# Tuning an antibody Fv against a DUF1508 protein

The target was a DUF1508 domain-containing protein from Micrococcaceae, possibly just one domain of it: MAGLFELFVDAQSQFRFRLLDDRGTVMAVSSGFDDKLTAVAGIDAVRECAGTGLVTDLSDPTPDADGTDLSDAPNDGLRHRS

The starting binder was this antibody Fv: VH: QVQLQQPGTDLVKPGASVKLSCKASGYTLTSDAIHWVKQRPGQGLEWIGNINENKELQNQNEKFKNKATLTVDKSSSTAYMHLSSLTSEDSAVYYCAIIRKDFAYWGQGTTLTVSS VL: DIVMTQSQKFMSTSVGDRVSVTCKASQNVGDEVAWYQQKPGQSPKALIYSASTRFSGVPDRFTGSGSGTDFTLTISDVQSEDLTEYFCEQLLIAPYTFGGGTKLEIK

Folding the sequences together gives this model.
């Protein structure tokens, strides 16, 4: 099962959405919106951006000897180089 | 200054109903959600629900959906919580609160005692 | 329901010390955590919102930290009036839920 967007109302009466993975774990939460339609438009924007978005690693890239580009992979805690 | 005024105590019999009040002063109940919280000794704090009258939004803890009904009277700046079919389990301190991003105000609480 | 766990019900400390009260959420709540102080016979007093931002009028010896599932309220230079009870609350997913509380006591 793919992930799920849930639209909800937060403690300050703002409309928000969250993205759940296939196990029901919250992966991401939006900021607040004043109305439902704006929040739904936000969901649509995330769906479009996620489909075309690139990964830019602003952490500390590995100075790999083979020069492998890590633009499509997570960078998880490489030490400063460097 | 914003104040949420609640009666200090209320004594009621089992099976009855009660309407607890929360009056805002120095503040107009408009765009903010009013929250209600129950506190029993040894049970901790429980969120009952909230209501935003201007946005016509209400959310409630499922545990209390058949117990508590939330309303607001805009003209008097007073929020109400109606508790029905009272039992000894409803004996508690009940707070109302306004929560914004950068402040929160809590009423002093109403101590409800359900006793024959 | 999201469970908020304050694993220590009591903590001993001394005036002038630094103490940290912890709170763990059963799932990711982002930064949507508040901390409250409650003295006996009084309503809760809000200290921290959004995990790390102090409410107006709260002394700067109270600091909040954490995100996701692990949250901490740190009190530096503990004062005698700080020896009372503290609760965390998550405000992301209704029903909003509180931790069980941590009472700070004199060592």
């Amino acid at each position: 099962m793919a992930g799920l967007f849930e639209l909800f109302v937060d403690a300050q009466s703002q409309f928000r959405f969250r993205l759940l993975d296939d196990r029901g774990t919250v992966m991401a939460v939006s900021s607040g919106f004043d109305d439902k339609l704006t929040a739904v438009a936000g969901i649509d924007a995330v769906r479009e951006c996620a489909g075309t978005g690139l990964v830019t690693d602003l952490s500390d890239p590995t100075p790999d000897a083979d020069g492998t580009d890590l633009s499509d992979a997570p960078n998880d805690g490489l030490r400063h180089r460097s | 200054q914003v104040q949420l005024q609640q009666p200090g105590t209320d004594l009621v019999k089992p099976g009855a109903s009660v309407k607890l009040s929360c009056k805002a002063s120095g503040y107009t109940l408009t765009s903010d959600a009013i929250h209600w919280v129950k506190q029993r000794p040894g049970q901790g704090l429980e969120w009952i629900g909230n209501i935003n009258e201007n946005k016509e939004l209400q959310n409630q803890n499922e545990k209390f959906k058949n117990k508590a009904t939330l309303t607001v009277d805009k003209s008097s700046s007073t929020a109400y919580m109606h508790l029905s079919s009272l039992t000894s389990e409803d004996s508690a301190v009940y707070y109302c609160a306004i929560i914004r991003k950068d402040f929160a105000y809590w009423g002093q609480g109403t101590t409800l005692t359900v006793s024959s | 329901d999201i469970v908020m766990t304050q694993s220590q019900k009591f903590m001993s400390t001394s005036v002038g010390d630094r103490v940290s009260v912890t709170c763990k959420a059963s799932q990711n709540v982002g930064d949507e955590v508040a901390w409250y102080q409650q003295k006996p016979g009084q309503s809760p007093k809000a200290l921290i919102y959004s995990a790390s931002t102090r409410f107006s009028g709260v002394p700067d010896r109270f600091t909040g930290s954490g995100s996701g599932t692990d949250f901490t309220l740190t009190i530096s230079d503990v004062q005698s009036e700080d020896l009372t009870e503290y609760f965390c609350e998550q405000l992301l997913i209704a029903p909003y839920t509180f931790g069980g509380g941590t009472k700070l006591e004199i060592k």

The prefixes H: and L: mark heavy- and light-chain residues, numbered sequentially along each chain, and unprefixed residues are the target's. Every structure and outcome here was computed by structure prediction, not measured.

The site centered on a short loop, A11 and Q12, and the strands around it. At the start, H:H35 and L:Y96 hydrogen-bonded to the A11 backbone, H:N52 and H:K55 held S13, and H:L57 lay against V9, S13 and F15. L:E32 formed a salt bridge with R16, while L:L92 and L:I93 rested on V29 and R18, respectively. Each variant was built on, and compared with, the best design so far, which we'll call the template.

## 1. Light chain, position 92

We began in CDR-L3 with L to R at position 92, where L:L92 packed against V29. With this substitution, the binder was predicted to grip the target worse. No reliable pose emerged. Arginine probably suited neither the nonpolar V29 nor the positive charge of nearby R16.

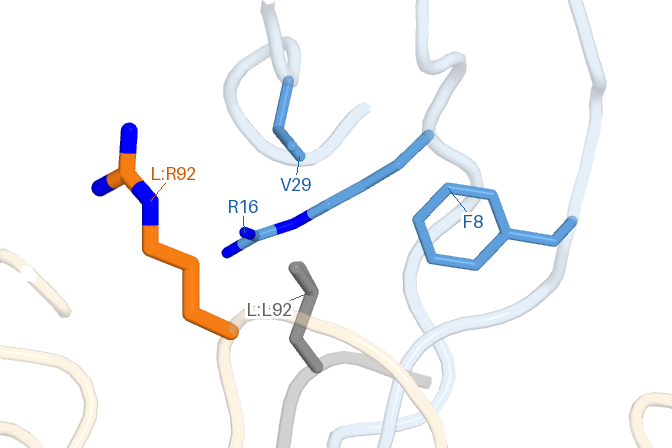
L to R at L:92 near F8, R16 and V29, with the old side chain gray, the new one orange and target residues blue. Each close-up shows one of several predicted models, with close polar atoms joined by dashes; the description keeps to bonds found in a majority of the models.

## 2. Light chain, position 91

Next door, L:L91 only grazed A11, and the substitution was L to V at position 91. Against the template, valine likely lost on binding, and the complex could not be placed with confidence. So light a contact hardly explains that, though leucine's shape may have supported the loop.

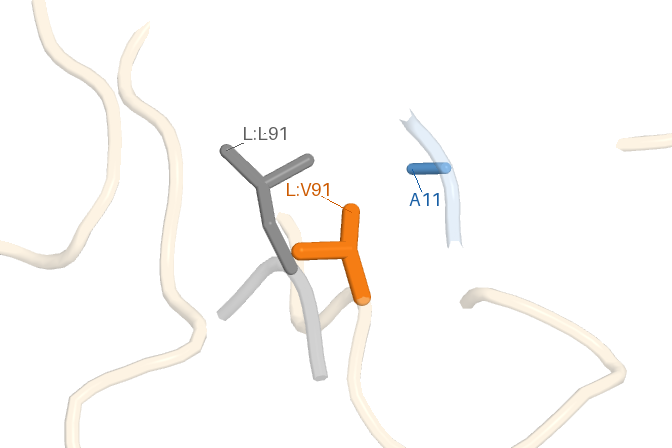
L to V at L:91, beside A11.

## 3. Light chain, position 91

The same leucine at the edge of A11 was then changed from L to Y at position 91. The predicted affinity trailed the template's, and the pose was again uncertain. A smaller and a larger side chain had both fared worse, suggesting a space fitted to leucine.

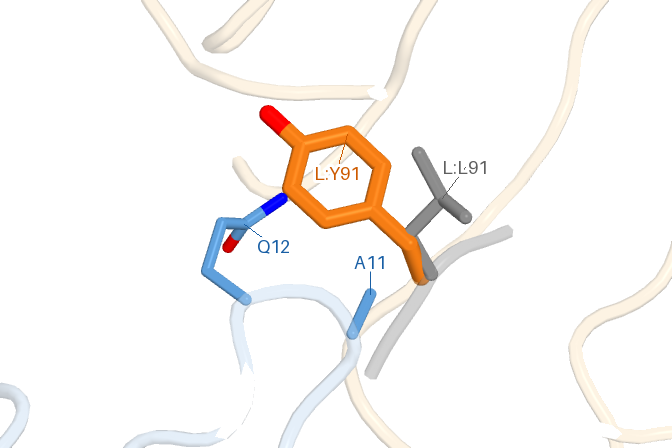
L to Y at L:91, beside A11 and Q12.

## 4. Heavy chain, position 33

In CDR-H1 came A to S at position 33, where H:A33 brushed A11 and S13. The binder ended up with about the same predicted binding, so the template stayed. The serine hydrogen-bonded to S13 and the A11 backbone, and packing increased elsewhere. Perhaps the new bonds only repaid the cost of taking a hydroxyl out of water.

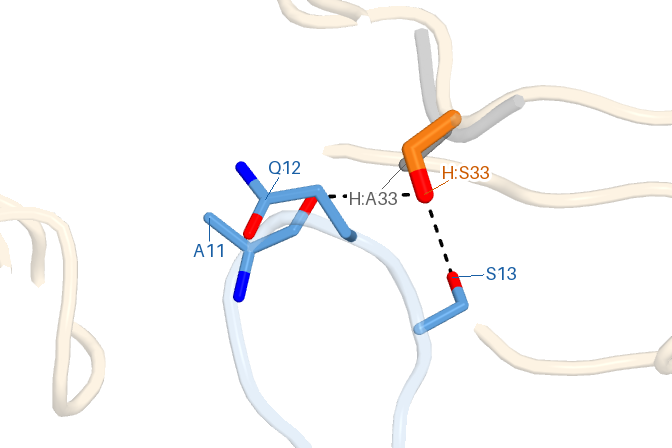
A to S at H:33, with A11, Q12 and S13.

## 5. Light chain, positions 92 and 96

This variant paired L to F at position 92 with Y to F at position 96. L:L92 had packed on V29, while L:Y96 had lain against A11 and hydrogen-bonded to its backbone. With both substitutions, the binder was predicted to grip better, and it became the template.

L:F92 touched F8 as well as V29, and L:F96, lacking the hydroxyl, packed on D10 and A11. L:L91 gained a backbone-to-backbone hydrogen bond with A11, and L:I93 reached F8. Closer seating of CDR-L3 may have outweighed the lost hydroxyl bond, but neither substitution can take the credit alone.

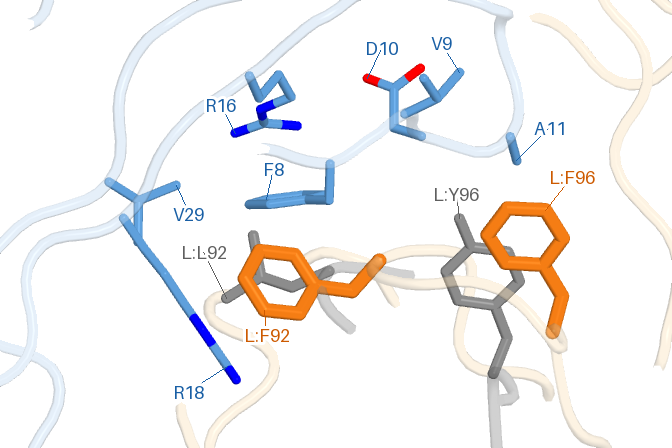
L to F at L:92 and Y to F at L:96, with F8, D10, A11 and V29 among the residues shown.

## 6. Heavy chain, position 55

In CDR-H2, H:K55 lay against S13 and hydrogen-bonded to its backbone. Here we had K to R at position 55. Against the template, arginine likely lost on binding by a wide margin, leaving no dependable pose. The charge was unchanged, so its broad, flat tip may have fitted poorly where lysine's compact one sat.

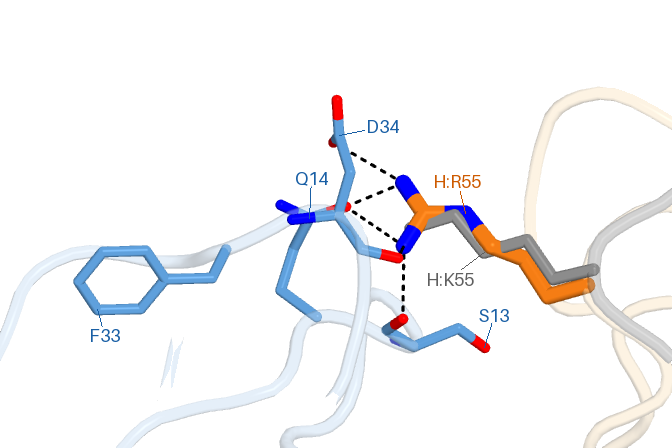
K to R at H:55, near S13, Q14, F33 and D34.

## 7. Light chain, position 96

Then came F to V at position 96, where L:F96 covered D10 and A11. The computed affinity fell far below the template's, and the model settled on no convincing arrangement. Valine was presumably too short to replace the ring's broad surface against the loop.

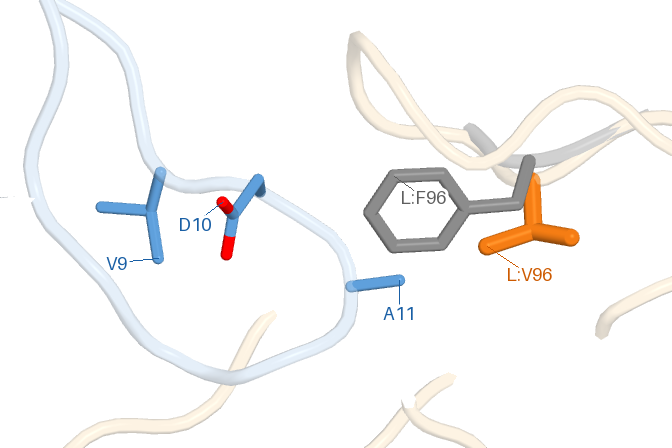
F to V at L:96, laid onto the earlier design's pose beside V9, D10 and A11.

## 8. Heavy chain, position 52

H:N52 both packed against S13 and hydrogen-bonded to it. The substitution was N to H at position 52. The binder ended up binding far worse in the prediction, with its placement unresolved. Histidine can form hydrogen bonds too, but its ring probably could not match the small amide's geometry.

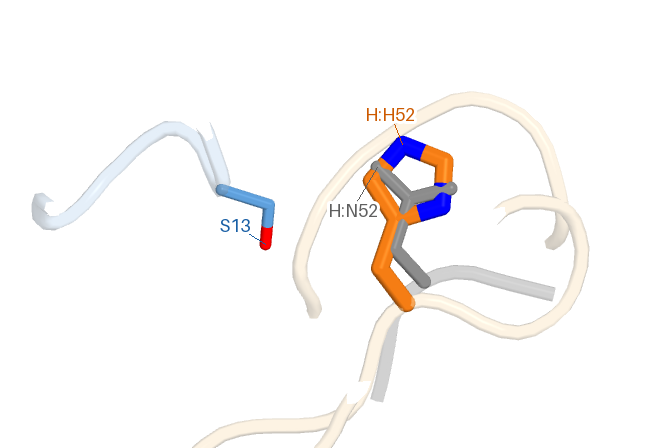
N to H at H:52, beside S13.

## 9. Heavy chain, position 100

In CDR-H3 we had R to T at position 100, where H:R100 just skimmed Q12. With threonine, the binder was predicted to grip about the same, and the template was kept. The contact with Q12 stayed marginal, so arginine's length and charge apparently contributed little.

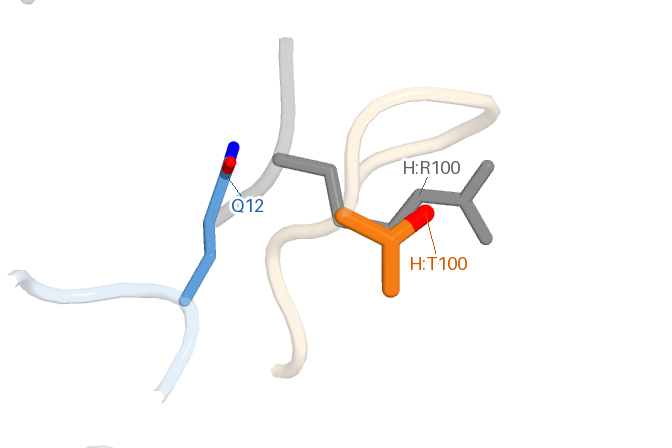
R to T at H:100, near Q12.

## 10. Heavy chain, position 52

We returned to H:N52 and its hydrogen bond with S13, for N to Y at position 52. Against the template, tyrosine likely lost heavily on binding, and no trustworthy pose was found. Like histidine, it put a ring where there seemed to be room only for a small polar group.

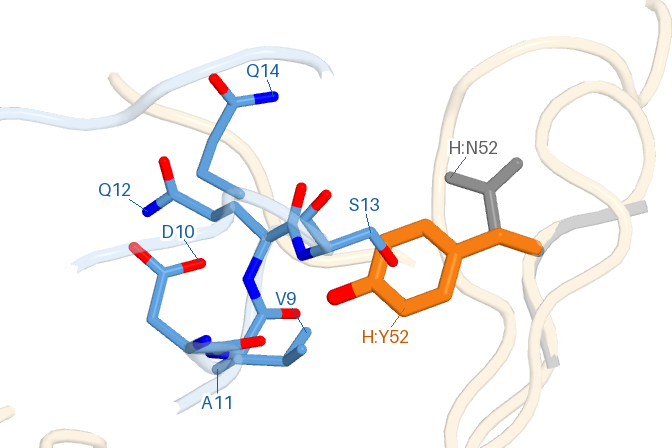
N to Y at H:52, laid onto the earlier design's pose beside V9 through Q14.

## 11. Light chain, position 30

In CDR-L1, L:G30 had no steady contact with the target. The substitution was G to V at position 30. The predicted affinity exceeded the template's, and the variant was carried forward. L:V30 packed on V29, and L:F92 added a contact with R16. Valine probably helped by covering nonpolar surface that glycine could not reach.

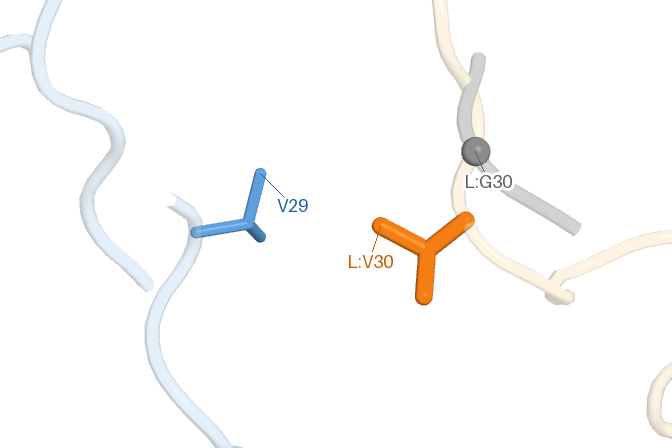
G to V at L:30, beside V29.

## 12. Light chain, position 92

L:F92 now lay against F8, R16 and V29, and F to L at position 92 restored the starting residue. The binder ended up with far better predicted binding and became the new template.

Leucine kept the same partners. Elsewhere, L:N28 met V26, L:I93 left R18, and H:K101 came near the like-charged R16. These mixed changes don't explain so large a gain, though leucine may have fitted more easily beside L:V30. The result also hinted that the earlier pair owed its gain to L:F96, which was never tested alone on the starting design.

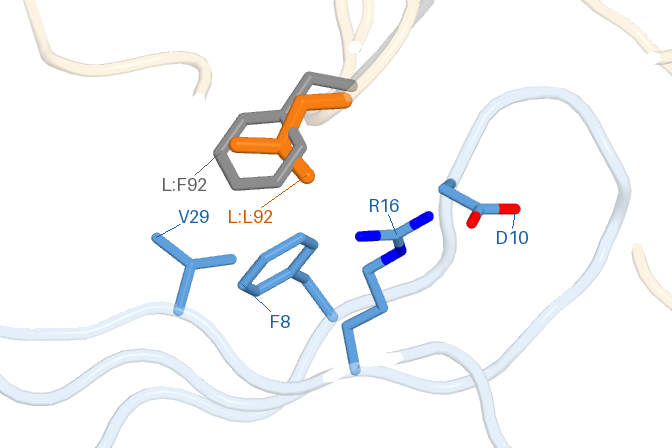
F to L at L:92, with F8, D10, R16 and V29.

## 13. Light chain, positions 92 and 93

Here L to I at position 92 came with I to A at position 93. L:L92 had packed on F8, R16 and V29, and L:I93 on F8. With this pair, the binder was predicted to grip far worse. Both positions kept their partners, although L:N28 lost V26. Isoleucine's different branching or alanine's smaller surface may have loosened the fit, but we cannot separate them.

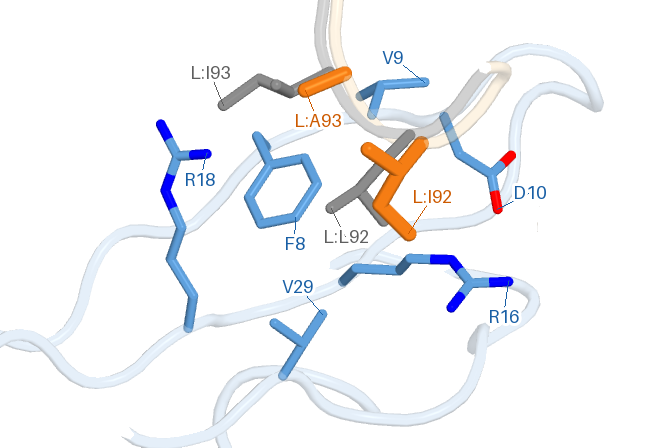
L to I at L:92 and I to A at L:93, with F8, R16, R18 and V29 among the residues shown.

## 14. Light chain, position 91

By now L:L91 packed on A11 and shared a backbone hydrogen bond with it. In this setting, L to Y at position 91 was tried again. Against the template, it likely lost badly on binding, with no credible pose. The bulky ring may have disturbed the close approach that the two backbones needed.

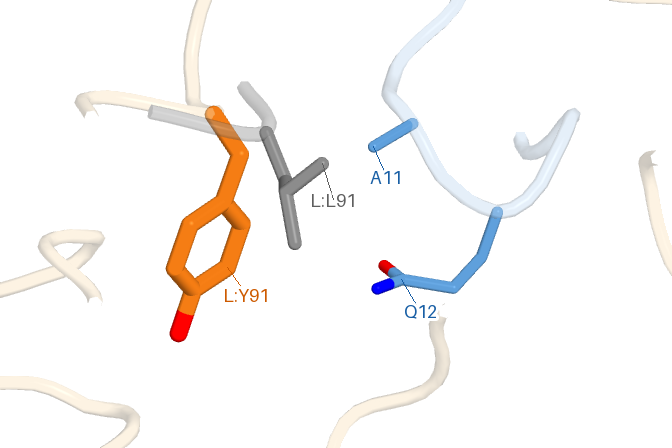
L to Y at L:91, with A11 and Q12.

## 15. Light chain, position 32

L:E32 packed against R16 and formed a salt bridge with it. The substitution was E to D at position 32. The predicted affinity roughly equaled the template's, and glutamate stayed. Aspartate kept the salt bridge but sat near the like-charged D10, while L:L92 lost touch with R16. Either acid apparently served, though this did not test whether the charge was essential.

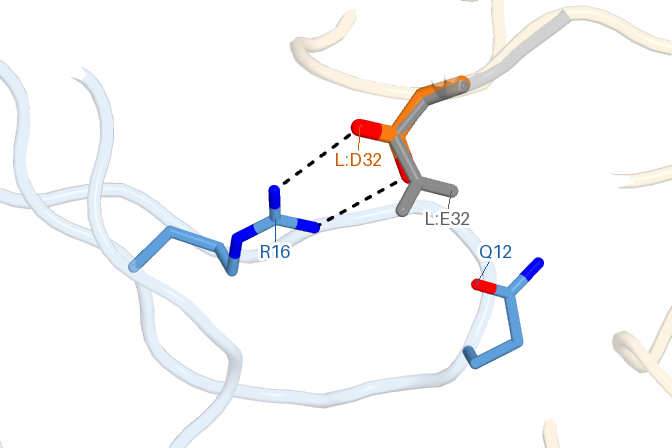
E to D at L:32, with Q12 and R16.

## 16. Light chain, position 93

Next was I to E at position 93, where L:I93 rested on F8. The binder ended up binding worse in the prediction. Glutamate still touched F8 and gained a salt bridge with R18, and H:L57 met S13. However, L:Q27 lost its hydrogen bond to R18, L:N28 left V26, and L:L92 left V29. The new charge pair seemed to cost more in neighboring contacts than it returned.

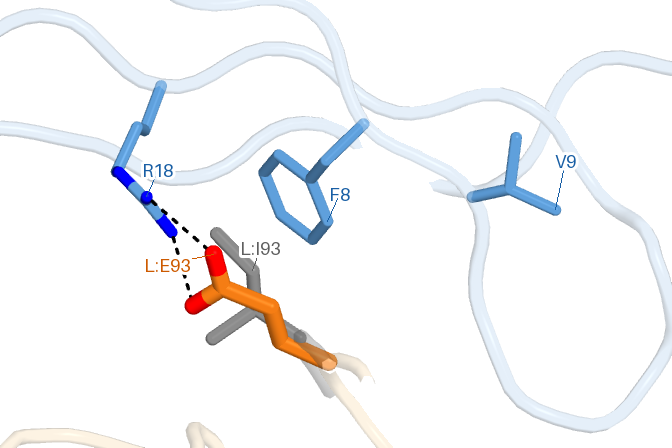
I to E at L:93, with F8, V9 and R18.

## 17. Heavy chain, position 99

In CDR-H3, H:I99 made only glancing contact with A11 and Q12. With I to V at position 99, the binder was predicted to grip about the same, and the template stood. Valine grazed the same residues, so the missing carbon had probably done little at the interface.

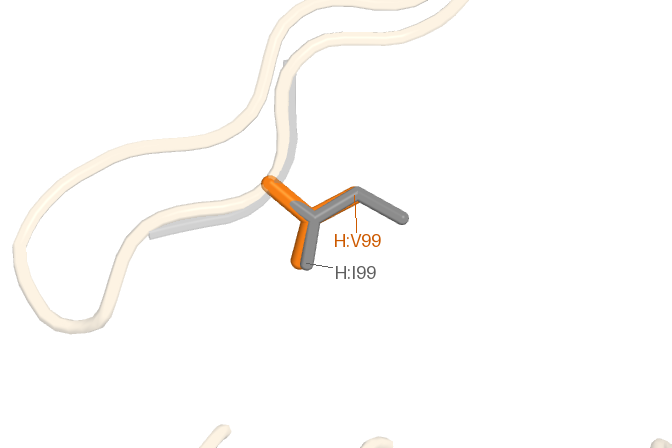
I to V at H:99, with no target residue close enough to draw.

## 18. Heavy chain, position 31

In CDR-H1 came S to K at position 31, where H:S31 had no lasting target contact. Against the template, lysine likely tied on binding and was not kept. It found no steady partner either, presumably leaving its charge in solvent.

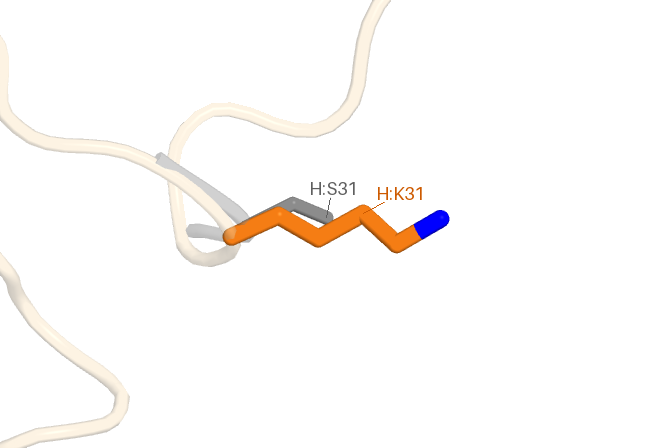
S to K at H:31, with no target residue near enough to show.

## What this target wants

The best design overall was variant 12: VH: QVQLQQPGTDLVKPGASVKLSCKASGYTLTSDAIHWVKQRPGQGLEWIGNINENKELQNQNEKFKNKATLTVDKSSSTAYMHLSSLTSEDSAVYYCAIIRKDFAYWGQGTTLTVSS VL: DIVMTQSQKFMSTSVGDRVSVTCKASQNVVDEVAWYQQKPGQSPKALIYSASTRFSGVPDRFTGSGSGTDFTLTISDVQSEDLTEYFCEQLLIAPFTFGGGTKLEIK

It differed from the start only by G to V at L:30 and Y to F at L:96. Its predicted binding was far better, and its interface was modelled with confidence.

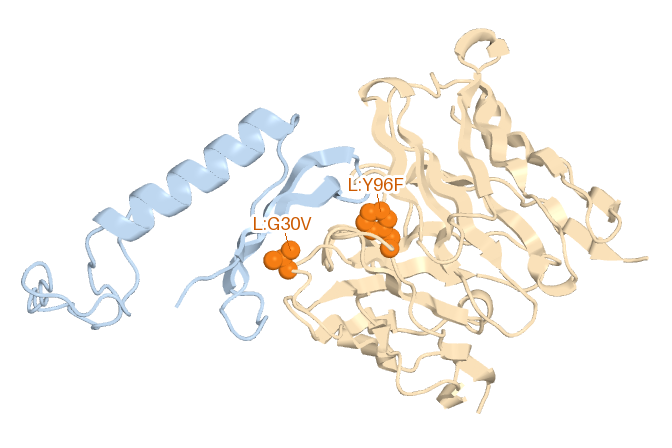
The whole final complex, with the target pale blue, the binder pale orange and side chains that differ from the start as orange spheres.

The predictions favored a close fit around A11 and S13. That meant leucine at L:91, a phenylalanine ring at L:96, a small amide at H:52 and lysine at H:55, whose final partners were the backbones of S13 and D34. H:H35 on A11 and H:L57 on F15 completed this region but were never varied.

Across F8 and V29, the predictions favored aliphatic side chains: valine at L:30, leucine at L:92 and isoleucine at L:93. Opposite R16, either acid served at L:32. The substitutions at H:31, H:33, H:99 and H:100 made little difference.

They argued against rings at H:52, arginine at H:55, valine or tyrosine at L:91, valine at L:96, and the charges tried at L:92 and L:93. An added hydrogen bond or salt bridge was no guarantee of better predicted binding, and well-fitted nonpolar contact appeared to count for more.